Designing a helical minibinder for an Lrp/AsnC family regulator

The site on this Lrp/AsnC family transcriptional regulator, from a Bacillota bacterium, posed a mixed chemical problem. A binder had to cover a helix bearing both hydrophobic and acidic side chains while satisfying the polar backbone of a neighbouring loop and strand. All structures and changes in binding described here were computed, and none was measured.

Target sequence: MNGYVLDEFDREIIRLLQQDGRMPFLTIANQLGLAEGTVRRRVAKLRSEGLLKIVGIADPFKVGLQTVAIVGLKVERGKIEAIAKEVSSLKEVRYAALSTGNYDLVVEVVVSSNDELLTFLVDKLSEIPGISNTGTSVVLKVAKEDLAWDV

Starting binder, a 70-residue minibinder: SRLKRRFAKRLSSAVREAEENGENLAEAVREALESINEEVRRNPSPEGERVLRIVESLAESFRRQAEAQQ

Binder helix 1 initially lay along the target's helix, while helix 3 reached from there to the strand. Each variant was compared with the parent sequence, meaning the best design up to that point. All substitutions were in the binder.

Variant 1. A26G/R50K had a positive predicted effect and became the parent sequence. In helix 3, Arg50 had only grazed the target's Ser126 and Ile131, whereas Lys50 rested against Ser126 and hydrogen-bonded to the backbone of Ser126 and Ile128. A compact ammonium group plausibly suited the carbonyls at this helix end. Position 26, in helix 2, made no steady contact before or after, though its contribution could not be separated.

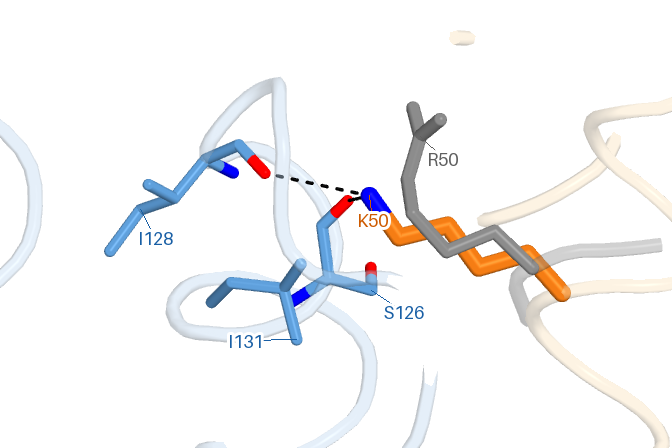
R50K beside target Ser126, Ile128 and Ile131, with the old side chain gray, the new one orange and target residues blue. Dashes in these pictures mark polar contacts in a single prediction; some don't hold up in repeat predictions, and the text doesn't count them.

Variant 2. With S57D/F62W, both in helix 3, the design was far more likely to bind, by the model, and the pair was carried forward. Asp57 kept serine's hydrogen bond to the backbone of target Thr136, added one to its side chain and lay against Gly135. Trp62 gave up phenylalanine's contact with target Val138 but hydrogen-bonded to Asn114, which a phenyl ring cannot do. Either addition could have driven the gain.

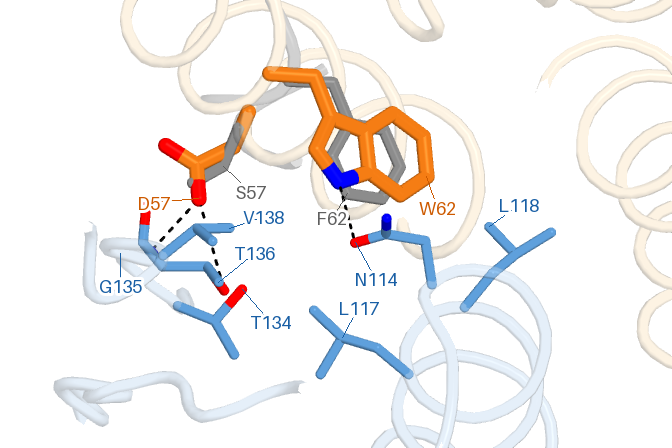
S57D and F62W with target residues including Asn114, Gly135, Thr136 and Val138.

Variant 3. The predicted effect of R5K/R16L, in helix 1, was neutral, so the parent sequence stayed. Lys5, like the arginine before it, only brushed target Asp123. Leu16 still touched target Asp115 but lost the salt bridge, suggesting that this ion pair contributed little.

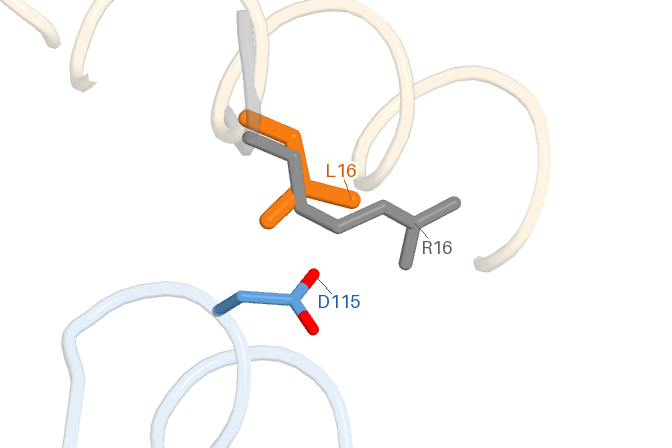
R16L beside target Asp115.

Variant 4. K50W/D57S/S61I left the design far less likely to bind, by the model. No reliable complex emerged. In the parent sequence, these helix 3 residues had hydrogen-bonded to the target backbone: Lys50 at Ser126 and Ile131, Asp57 at Thr136, and Ser61 at Val138. Ser57 had been tolerated earlier, which cast more suspicion on the bulky tryptophan and nonpolar isoleucine.

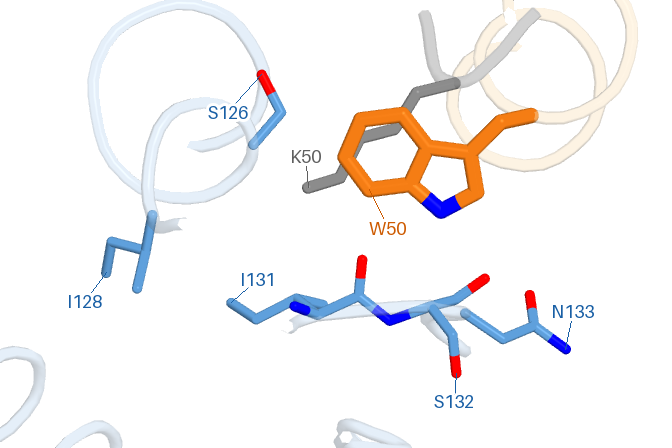
K50W near target Ser126, Ile128 and Ile131.

Variant 5. For K4R/L25K/D57Q, the predicted effect was strongly negative. The model could not place the binder with confidence. Lys4, in helix 1, had engaged target Ser126 and Glu127, and Leu25, in helix 2, had leaned against Asn114. Arginine preserved the charge at position 4, so a new charge at 25 or a longer, neutral side chain at 57 seemed likelier causes.

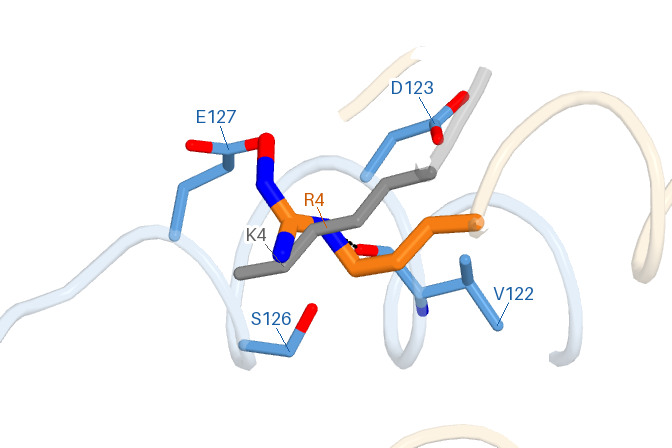
K4R near target Val122, Ser126 and Glu127.

Variant 6. K50R/I54Q also had a large negative predicted effect. Arg50 again only grazed target Ser126, forfeiting lysine's backbone hydrogen bonds. One helical turn along, Ile54 had nestled against target Leu121 and Ser126, but Gln54 hardly reached them. A polar amide was probably a poor cover for leucine.

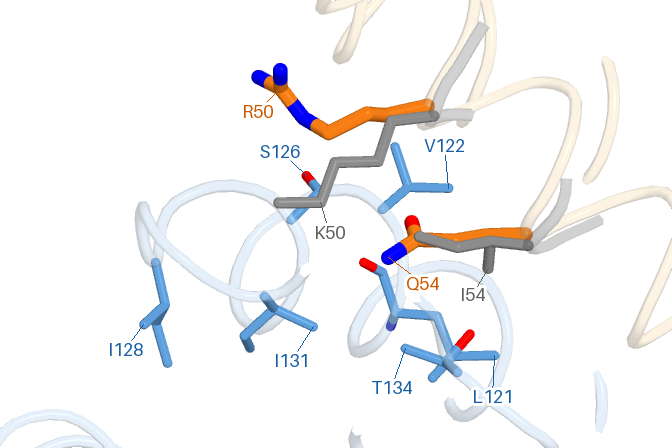
K50R and I54Q with target Leu121, Ser126, Ile128 and Ile131.

Variant 7. By the model, K4A/L25A/L58F was much less likely to bind. Ala4 touched target Val122 but lost the hydrogen bonds to Ser126 and the salt bridge to Glu127, while Ala25 no longer reached Asn114. In helix 3, Phe58 kept leucine's contacts with target Leu117, Leu118 and Leu121 and added Asn114. Binder Val15 and Arg16 lost packing contacts, so the larger ring may have displaced helix 1, though the alanines could equally explain the decline.

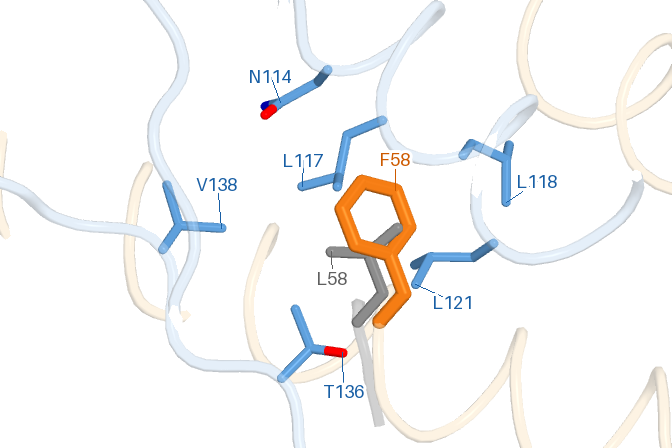
L58F among target Asn114, Leu117, Leu118 and Leu121.

Variant 8. E19V/A68I produced a strongly negative predicted effect. Glu19, in helix 1, had hydrogen-bonded to both the backbone and side chain of target Asn114, whereas the short, nonpolar valine made no lasting contact. Ile68, near the end of helix 3, touched target Leu140 as alanine had. The lost hydrogen bonds were the more evident explanation.

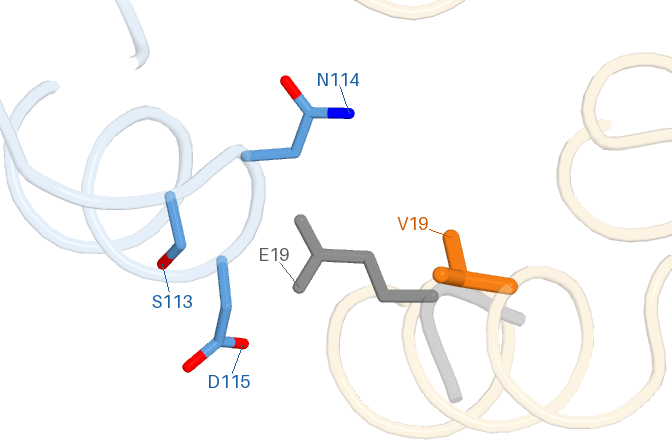
E19V beside target Ser113, Asn114 and Asp115.

Variant 9. S12F/E19W made binding far less likely, by the model. No dependable binding geometry was found. Large aromatics had replaced the helix 1 residues that hydrogen-bonded to target Asp115 and Asn114, respectively, and may have crowded this polar end of the target's helix.

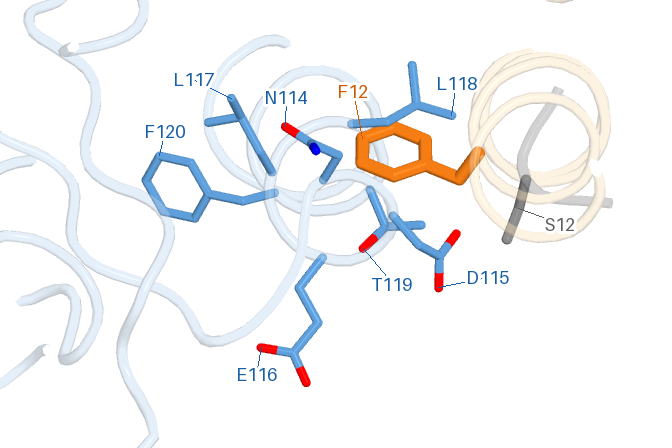
S12F laid onto the earlier design's pose, near target Asp115, Leu118 and Thr119.

Variant 10. The predicted effect of S12E/K50E/D57E was negative. Glu12 replaced a hydrogen bond to target Asp115 with a close approach of like charges. Glu50, unable to donate to carbonyls, lost lysine's backbone bonds. Glu57 still bonded to the backbone of target Thr136 but not its side chain, suggesting that aspartate's shorter reach fitted better. Binder Ser61 also lost its bond to the target's Val138 backbone.

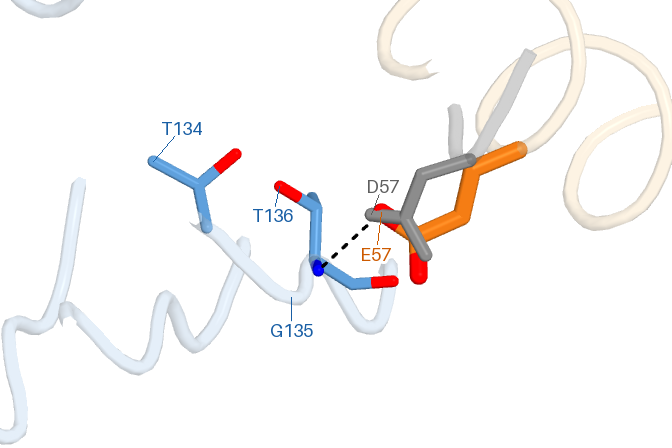
D57E beside target Thr134, Gly135 and Thr136.

Variant 11. E27D/W62F was considerably less likely to bind, by the model. Position 27, in helix 2, had no steady target contact with either residue. Phe62 lay against target Asn114, Leu117 and Val138 but lacked tryptophan's hydrogen bond to Asn114, and binder Glu19 lost its bond to that residue's backbone. This pointed to the indole as valuable, although aspartate might also have weakened helix 2.

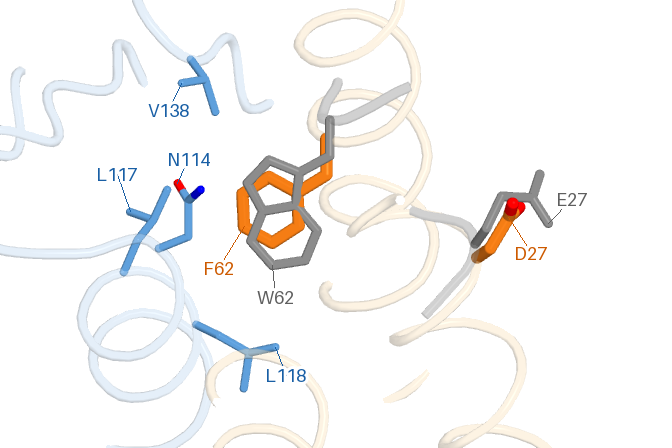
W62F and E27D, with target Asn114, Leu117, Leu118 and Val138.

Variant 12. K4D/W62T had a sharply negative predicted effect. The placement of the binder became uncertain. Aspartate put a negative charge where lysine had paired with target Glu127, and threonine removed the large ring beside Asn114. Either could have undermined the interface.

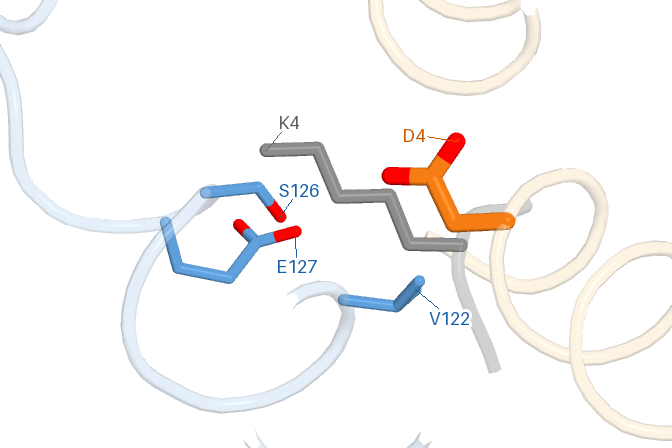
K4D near target Val122, Ser126 and Glu127.

Variant 13. With I54H/L58N/A68V, binding was much less likely, by the model. There was no trustworthy complex to inspect. Ile54 and Leu58 had together covered target Leu117, Leu118 and Leu121, and polar replacements would be costly to bury there. The change from alanine to valine, opposite target Leu140, was chemically milder.

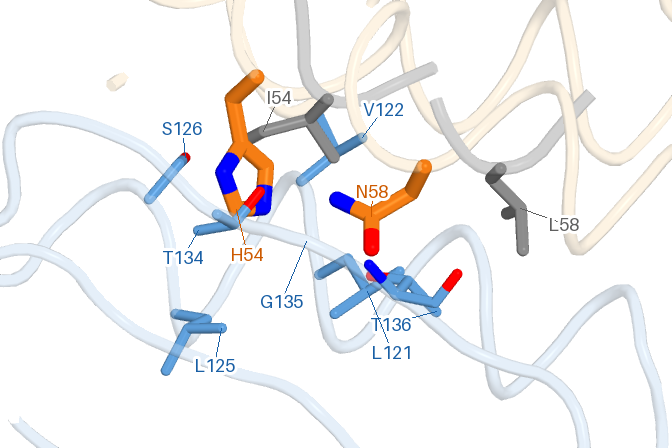
L58N and I54H laid onto the earlier design's pose, near target Leu121, Val122 and Thr136.

Variant 14. R5Y/E19Y gave a large negative predicted effect. The model settled on no convincing arrangement. Arg5 had made little contact with target Asp123, so losing the carboxylate of Glu19 beside Asn114 was the likelier cause, consistent with the valine and tryptophan variants.

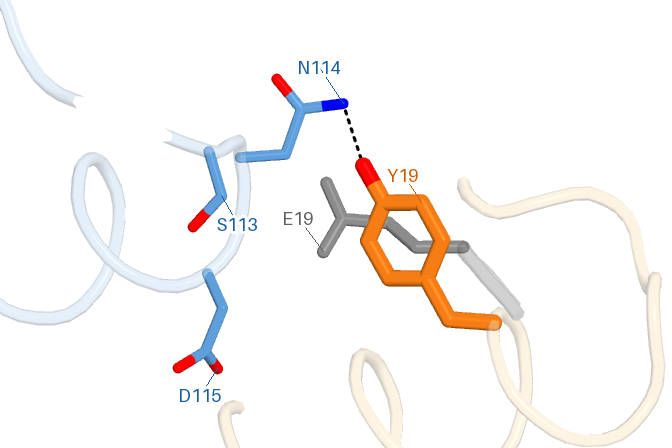
E19Y beside target Ser113, Asn114 and Asp115.

Variant 15. For L25T/S61Q/Q65I, the predicted effect was heavily negative. The docking was again unreliable. Leu25 had touched target Asn114, Ser61 had bonded to the Val138 backbone, and Gln65, in helix 3, had rested against Leu140. Glutamine may have been too long for serine's place by the strand, but no substitution was isolated.

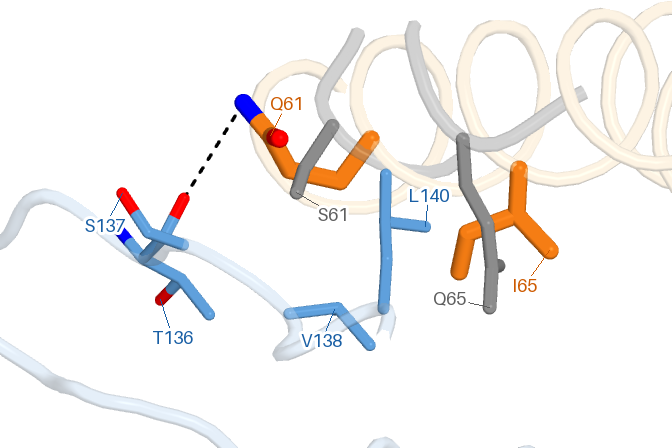
S61Q and Q65I near target Thr136, Val138 and Leu140.

Variant 16. K4R/S35G/L52I was more likely to bind, by the model, and became the parent sequence. Arg4 lay against target Ser126 and Glu127 without lysine's hydrogen bonds or salt bridge. Positions 35 (helix 2) and 52 (helix 3) had no steady target contact before or after. Binder Ile54 gained contact with Thr134 and Trp62 with Leu118, but Ser12 lost its bond to Asp115, and Glu19 lost its backbone bond to Asn114 while nearing the like-charged Asp115. These mixed changes did not clearly explain the gain.

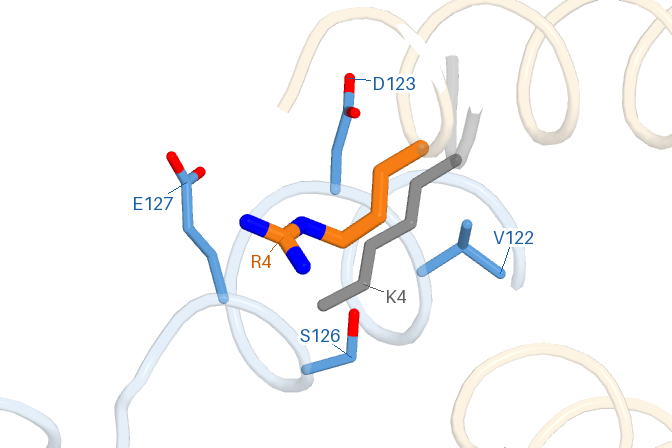
K4R beside target Val122, Ser126 and Glu127.

Variant 16 was the best overall, combining K4R/A26G/S35G/R50K/L52I/S57D/F62W. It had a confidently predicted interface and was far more likely to bind than the starting design, by the model.

Final binder: SRLRRRFAKRLSSAVREAEENGENLGEAVREALEGINEEVRRNPSPEGEKVIRIVEDLAESWRRQAEAQQ

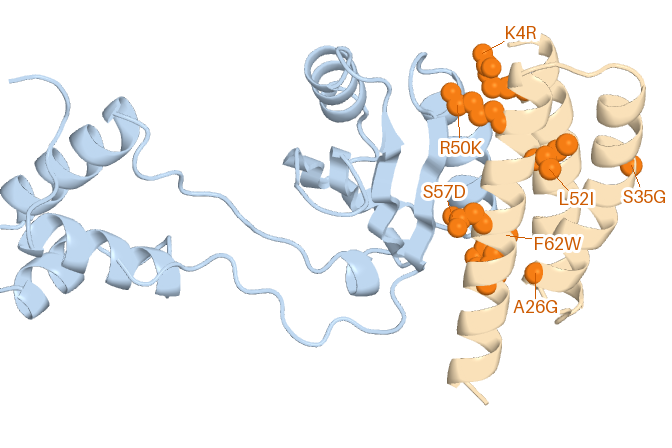
The final complex, with the target pale blue, the binder pale orange and side chains that differ from the start as orange spheres.

The predictions favored a hydrophobic centre ringed by well-fitted polar groups, though every variant combined substitutions, so individual preferences remained inferences. Aliphatic binder residues, notably Ile54 and Leu58, suited the patch formed by target Leu117, Leu118 and Leu121. Lys50 suited the carbonyls from target Ser126 to Ile131, and the short Asp57 and Ser61 suited the strand at Thr136 and Val138. Target Asn114 was best served by binder Glu19 and Trp62, with Leu25 alongside. Position 4 took lysine or arginine near target Glu127, while the salt bridge from Arg16 appeared dispensable. The predictions argued against polar residues at 54 and 58, nonpolar or aromatic residues at 19, larger side chains at 57 and 61, replacing Lys50 or Trp62, and acids at 4 or 12 facing the target's own carboxylates.